Target, an HTH asnC-type domain-containing protein: MDRPALDAIDEKIIAELTRNARLSHAELGQRVLLSRNAVRQRIDRLERQGHIRGYTLVRGGHEDEDIASALVLVYREDRLRGGEVLAALKRIPEVVICDVLSGEFDLMVRIEARSLERVQGIWEQIAQMPGVRDTVTALTLARVVSRPRG

Starting binder: QEIKYEESEHEVEGIKYKLYVESDNGKPSLSAVVRLSKKNSKEAIDAVFKALEKQFEEFKEEYLQ

This is the structural model for those sequences.
Amino acid sequence: MDRPALDAIDEKIIAELTRNARLSHAELGQRVLLSRNAVRQRIDRLERQGHIRGYTLVRGGHEDEDIASALVLVYREDRLRGGEVLAALKRIPEVVICDVLSGEFDLMVRIEARSLERVQGIWEQIAQMPGVRDTVTALTLARVVSRPRG
Amino acid sequence: QEIKYEESEHEVEGIKYKLYVESDNGKPSLSAVVRLSKKNSKEAIDAVFKALEKQFEEFKEEYLQ
Repeated sequence: MDRPALDAIDEKIIAELTRNARLSHAELGQRVLLSRNAVRQRIDRLERQGHIRGYTLVRGGHEDEDIASALVLVYREDRLRGGEVLAALKRIPEVVICDVLSGEFDLMVRIEARSLERVQGIWEQIAQMPGVRDTVTALTLARVVSRPRG
Repeated sequence: QEIKYEESEHEVEGIKYKLYVESDNGKPSLSAVVRLSKKNSKEAIDAVFKALEKQFEEFKEEYLQ
């Protein structure tokens, strides 16, 4: 289902908040040439419509460029008994996505961790879970630098 | 001096992996694809992850100074 389309002001609001989510509605209004109340109403709508799903912070003490990303494809011994695997995955904070698949593999698990050593530990934990038959792992060693385009 | 799409194949303790170096929004990135299973020995898995860590450190020294 398509969400309502963003207009140019909506896009600029999102861009400004992506750079600094602590901007006040007044400050943002100056940047997009709207009143404080008009900005607030647009942000409320963008959140309600799902164009803005939430806000987060970047913790100090982690360099973004040190984040390791992994995709683990999991093949379960018995697909009907996978609930314990899912519950165990939910307890691992570095598991940021887990999708149930309909195909050769049963689960797709995305891991984001501070080091390859931590990724290895998580993979080993998954591989040893009861009900996990096999895994295929793809690692992405990425530079994690977030900045606006252009 | 520009970074283009590059692939390389490697093998450690009988486990093969591929490395990919490419431009990601004007910045270099390194990715690795490896198949790991419960049938691989702990020693082989440790060796692969250690090799990948070395590749990442070498990539950082070359491209992310």

All structures and binding outcomes described here are computed predictions, not measurements.

## Round 1: F49W

The binder edit F49W is predicted to be tolerated, ranking about level with the starting design, which remains the reference. F49 sits in the binder's helix and rests against target helix residues L116, V119 and Q120. Tryptophan keeps a large aromatic ring, which may suit this partly hydrophobic patch, but the edited complex is too uncertain to show where the ring goes.

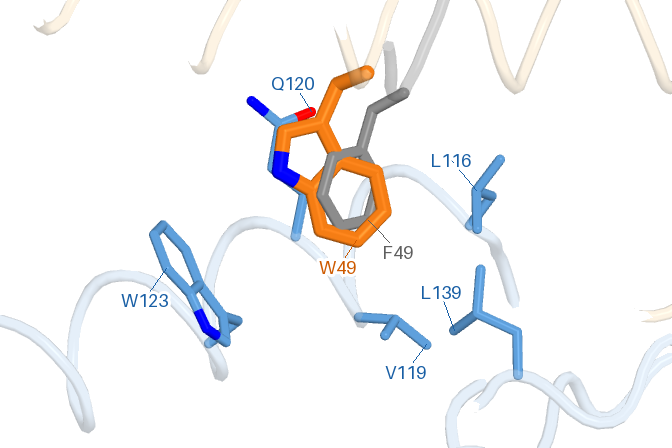
F49W with target L116, V119, Q120, W123 and L139, showing the old side chain in gray, the new one in orange and target residues in blue. In every panel, a dashed line is a polar contact in that particular model; a bond that most other predictions lack is treated as absent in the text.

## Round 2: V34R

With V34R, predicted binding is weaker, and the edit is dropped. V34 lies in the binder's third strand, where its backbone hydrogen-bonds to that of target T137. The arginine variant has no reliable placement. Valine favors strand geometry, so a long, charged replacement may unsettle the pairing even though the bond itself involves no side chain.

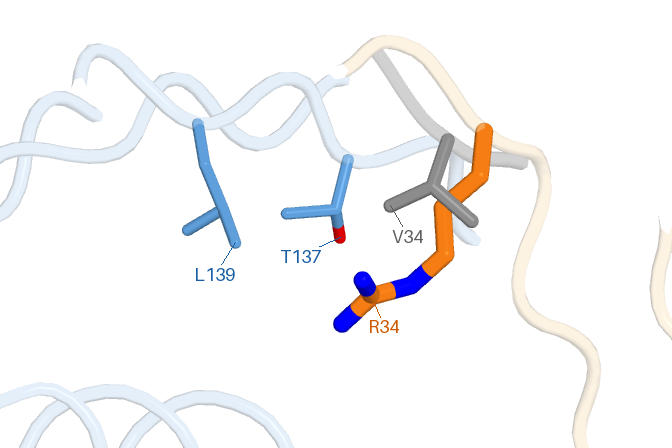
V34R beside target T137 and L139.

## Round 3: F49N

F49N ranks worse than the reference and is not kept. It exchanges the binder ring that covers target L116, V119 and Q120 for a small polar amide, whose contacts cannot be assigned with confidence. Since tryptophan is tolerated here, the loss of a broad nonpolar surface is a likely cause.

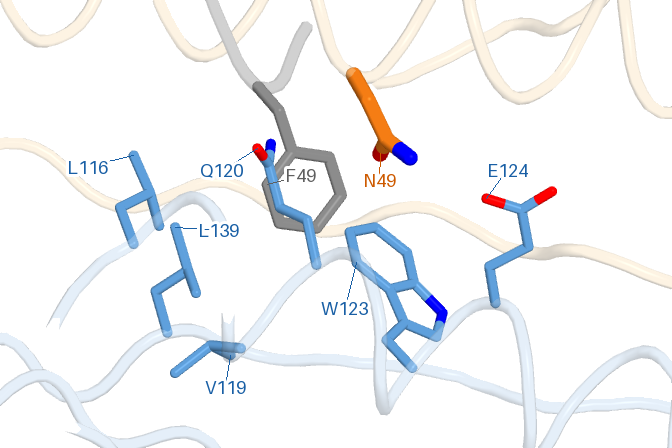
F49N among target L116, V119, Q120, W123, E124 and L139.

## Round 4: R35I

R35I leaves predicted binding about the same, so the reference stands. From the binder's third strand, R35 forms a salt bridge with target D134 and lies against target V136. Isoleucine loses the bridge and only grazes target V136 and T137. Either the charge pair contributes little, or isoleucine's preference for strands makes up for its loss.

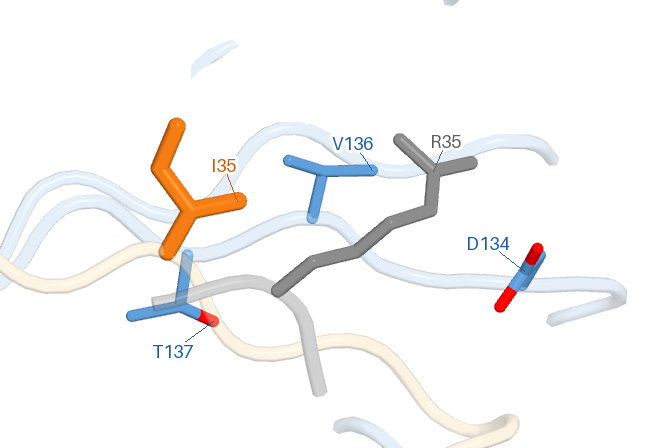
R35I with target D134, V136 and T137.

## Round 5: K60F

The modelled interaction is essentially unchanged by K60F, which is not carried forward. K60, late in the binder's helix, has only a faint contact with target D66. Phenylalanine instead settles against target L141, and binder F56 gains a contact with target L116. These added hydrophobic contacts do not translate into a better ranking.

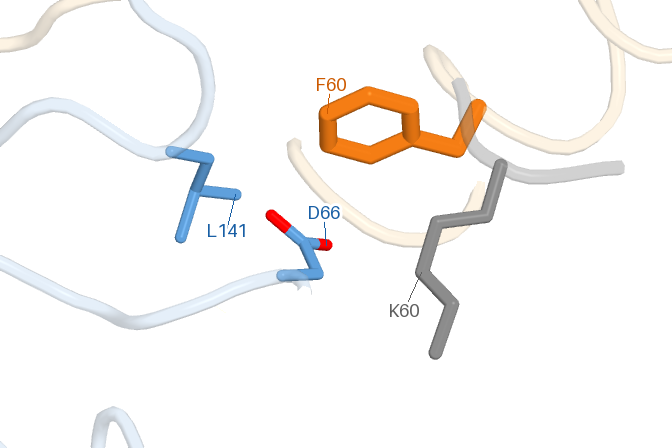
K60F near target D66 and L141.

## Round 6: F49M and E53L

Together, F49M and E53L are predicted to be damaging, and both are discarded. In the reference, both binder helix residues touch target L116, with F49 also reaching target V119 and Q120. The variant's arrangement on the target is uncertain. Flexible methionine may be a poor substitute for a flat ring, but its effect cannot be separated from that of losing the glutamate.

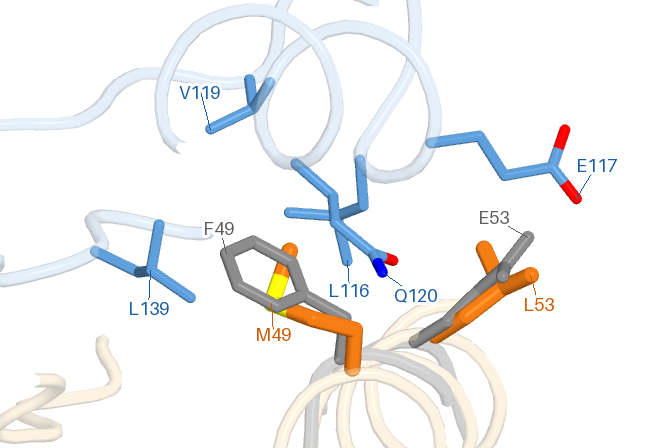
F49M and E53L with target L116, E117, V119, Q120 and L139.

## Round 7: L30V and F49I

Combining L30V with F49I makes the modelled interaction weaker, leaving the reference in place. Binder L30, in the third strand, meets target L141 through both a backbone hydrogen bond and nonpolar contact, while binder F49 faces the target helix. Neither replacement can be positioned reliably. Both are hydrophobic but smaller and branched close to the backbone, so shape may matter, although either edit could be responsible.

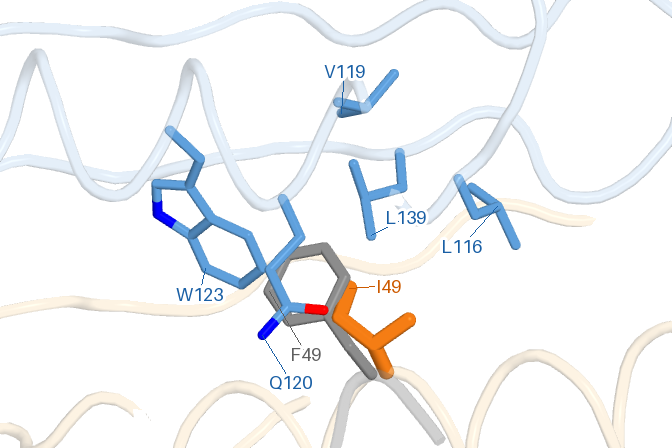
F49I with target L116, V119, Q120, W123 and L139.

## Round 8: D46H and L52M

The pair D46H and L52M ranks worse and is set aside. In the binder's helix, D46 hydrogen-bonds to target Q120 while sitting near the like charge of target E124, and L52 brushes target L116, L139 and L141. Histidine should ease the repulsion but may sacrifice the hydrogen bond. With both edits made at once and no dependable model of the complex, the cause stays open.

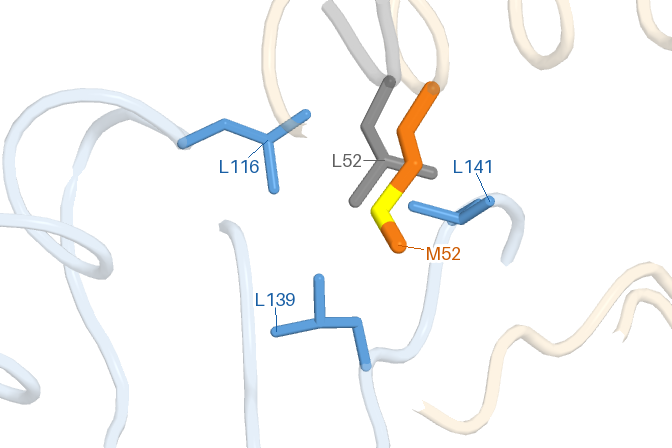
L52M near target L116, L139 and L141.

## Round 9: V33L and R35E

V33L with R35E is predicted to be tolerated, without displacing the reference. On the binder's third strand, V33 lightly touches target T137, A138 and L139, whereas leucine sits firmly against A138. Binder E35 keeps the contact with target V136 but loses the salt bridge to target D134, and binder K42 gains close contact with target E124. As with R35I, the bridge to D134 appears dispensable.

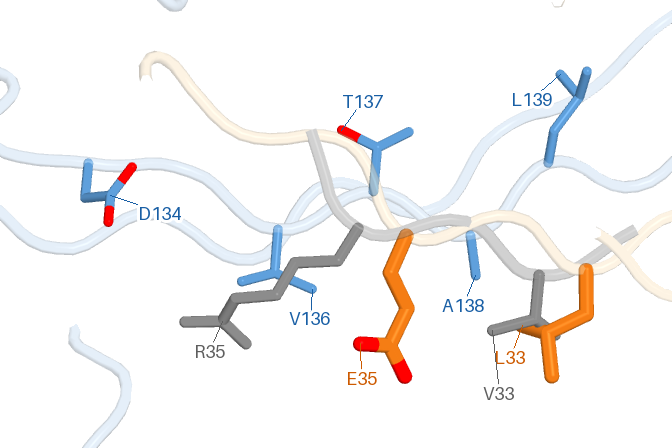
R35E and V33L along target D134, V136, T137, A138 and L139.

## Round 10: L30K

L30K ranks about the same as the reference and is not adopted. Binder L30 pairs its backbone with target L141 and leans on that residue. Lysine could in principle keep the backbone bond and offer its aliphatic stem in place of leucine, but the variant's geometry is too doubtful to confirm this.

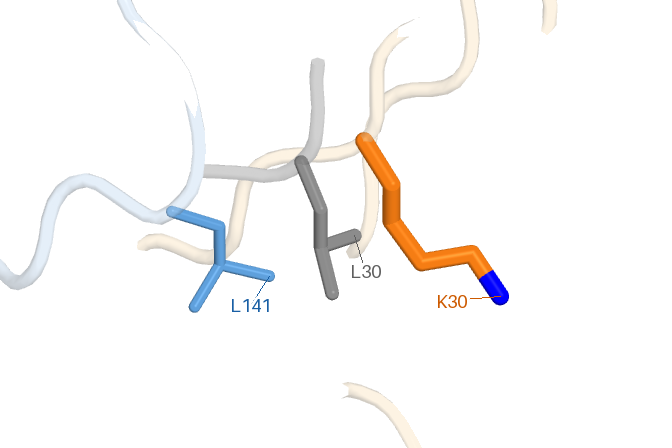
L30K next to target L141.

## Round 11: D46F

Predicted binding is weaker with D46F, so the aspartate stays. Phenylalanine removes the negative charge near target E124, but its side chain cannot reproduce the hydrogen bond to target Q120, and no clear bound arrangement emerges. Read alongside round 8, this suggests that a small polar residue suits binder position 46 better than a ring, despite the nearby like charge.

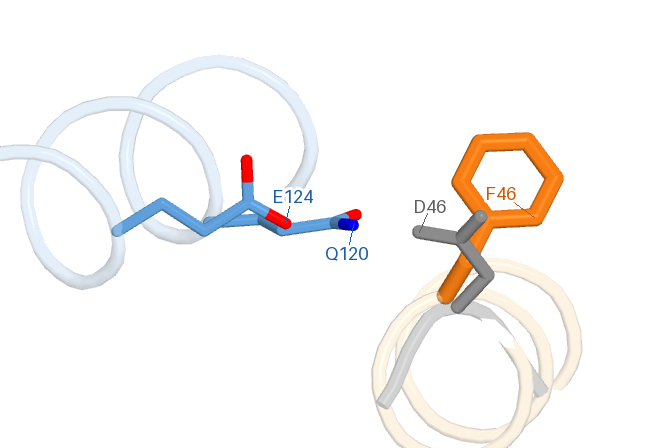
D46F with target Q120 and E124.

## Round 12: K38P and L52F

K38P and L52F are jointly predicted to be advantageous, and this design becomes the reference. In the loop after the binder's third strand, K38 contacts target A127 and hydrogen-bonds to the backbone of target V132. Proline gives up that bond but nestles against target A127, V132 and R133, while binder S37 gains a hydrogen bond to the R133 backbone.

In the binder's helix, L52 only skims target L116, L139 and L141, whereas the larger phenylalanine makes solid contact with L139. Proline may steady the loop and the ring may fill spare room, but neither edit is tested alone, so the gain belongs to the pair.

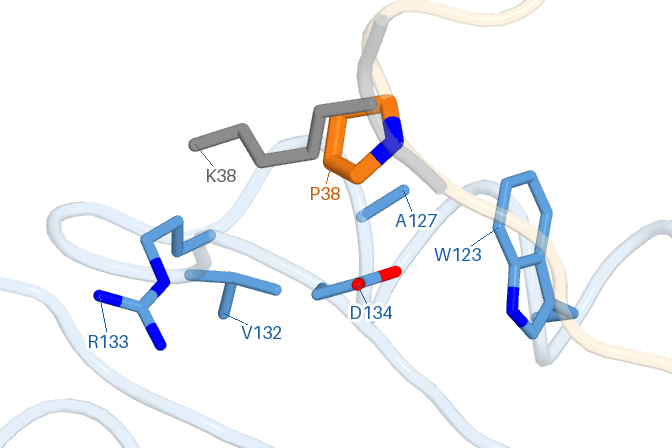
K38P with target W123, A127, V132, R133 and D134.

## Round 13: L36V and L64E

With L36V and L64E, the design ranks far worse than the new reference, and neither edit is kept. Binder L36, at the end of the third strand, lies against target W123 and makes backbone hydrogen bonds with target T135. Binder L64, in the tail, just reaches target R147. The variant cannot be placed with confidence. Valine may be too short to reach the tryptophan, though the new charge in the tail could also contribute.

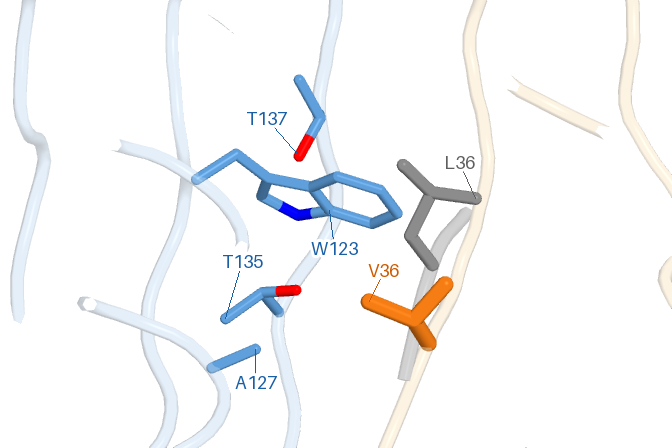
L36V with target W123, A127, T135 and T137.

## Round 14: L64M

L64M makes no appreciable difference to predicted binding, and the reference is retained. A glancing contact between binder L64 and target R147 gives way to an equally light one between methionine and target R143. This tail position seems peripheral, although such a conservative swap does not show whether glutamate is harmless there.

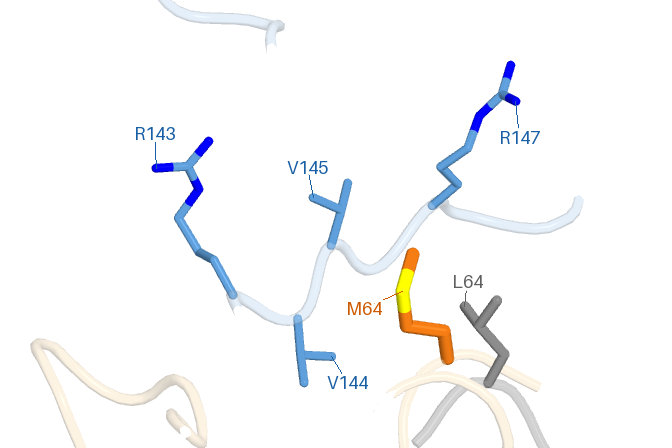
L64M near target R143, V144, V145 and R147.

## Round 15: L36R and K60H

When L36R and K60H are made together, the modelled interaction gets much weaker, and both are rejected. In the reference, binder L36 engages target W123 and T135, while binder K60 scarcely meets target D66. The new contacts are unresolved. Since position 60 accepts phenylalanine in the earlier reference, a charged arginine beside target W123 is the likelier problem. Round 13 also points to binder L36, but neither round isolates it.

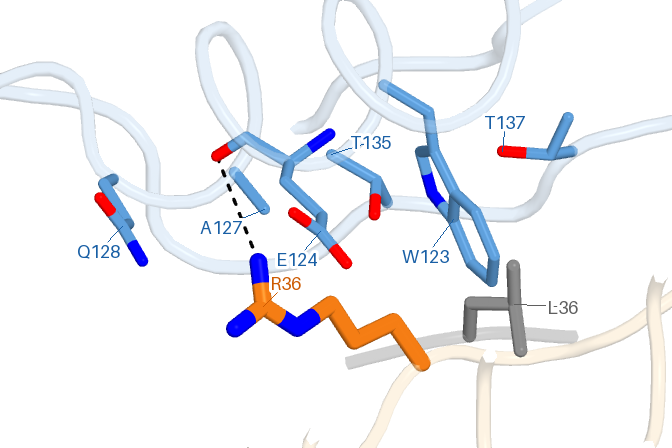
L36R among target W123, E124, A127, Q128, T135 and T137.

## Round 16: F56K

Predicted binding is much stronger with F56K, which joins K38P and L52F in a new reference. F56, in the binder's helix, rests against target D66 and L141. Lysine keeps the L141 contact and forms a salt bridge with D66, and binder S29 gains a contact with target R143. Lysine probably suits this mixed site because its hydrocarbon stem can lie along the leucine while its positive tip complements the aspartate, as a phenyl ring cannot.

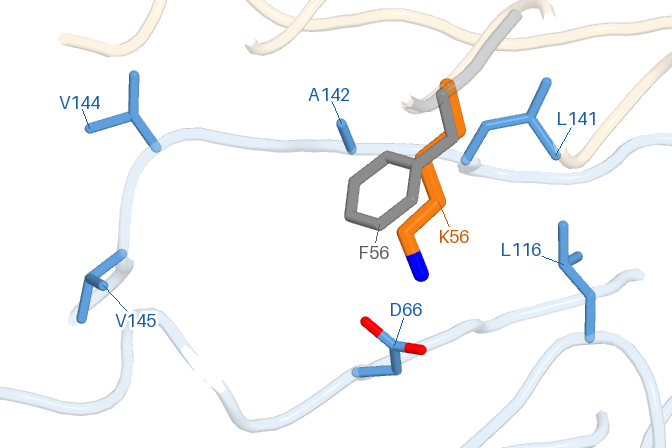
F56K with target D66, L116, L141, A142, V144 and V145.

## Round 17: S23T

S23T is predicted to be neutral and is not carried forward. The position lies in the binder's second strand, and neither serine nor threonine makes a consistent contact with the target. A small change away from the interface would be expected to matter little.

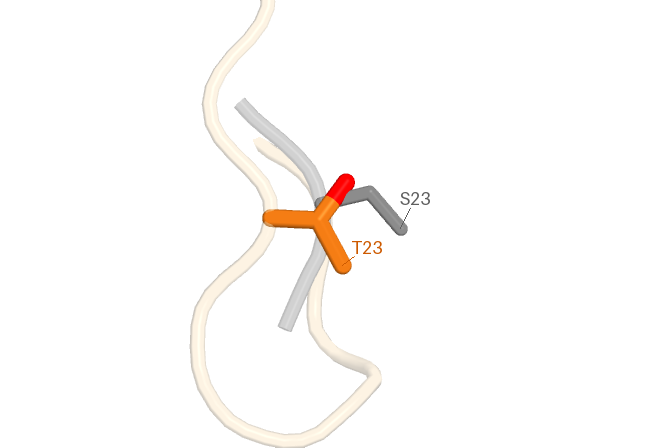
S23T, with no target residue close enough to be drawn.

## Final design

The best design overall carries K38P, L52F and F56K. It ranks far better than the starting design, and its interface is predicted with confidence.

Final binder: QEIKYEESEHEVEGIKYKLYVESDNGKPSLSAVVRLSPKNSKEAIDAVFKAFEKQKEEFKEEYLQ

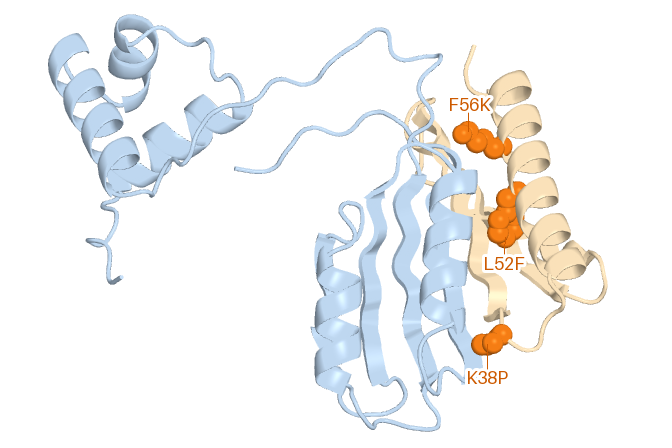
The whole final complex, with the target in pale blue, the binder in pale orange and the side chains changed by K38P, L52F and F56K as orange spheres.

## What this target wants

The predictions favor a binder strand paired with the target's strand. The backbones of binder L30, A32, V34 and L36 hydrogen-bond to target L141, L139, T137 and T135, respectively. A strand-forming residue such as valine suits binder position 34, where arginine is predicted to be damaging. Binder positions 33 and 35 look more permissive, and the salt bridge to target D134 appears optional. Leucine is the safest choice at binder position 36, facing target W123, since both paired edits that replace it rank far worse.

Against the target's helix, the predictions favor a large aromatic residue at binder position 49, with binder I45 alongside touching target Q120 and W123. Asparagine at 49 is best avoided, and methionine and isoleucine are suspect, though each is tried only with another edit. Polar contacts border this patch: binder K42 pairs with target E124, and binder D46 hydrogen-bonds to target Q120. Variants with a ring at position 46 rank worse.

Proline at binder position 38, against target A127, V132 and R133, is favored in combination with phenylalanine at 52, against target L139 and L141. The clearest single preference is lysine at binder position 56, beside target D66, which also forms a salt bridge with binder K60 in the final model. Extra hydrophobic contact alone, as with K60F, brings no predicted gain. The predictions favor keeping nonpolar side chains on the target's hydrophobic patches and placing a positive charge where that surface meets target D66.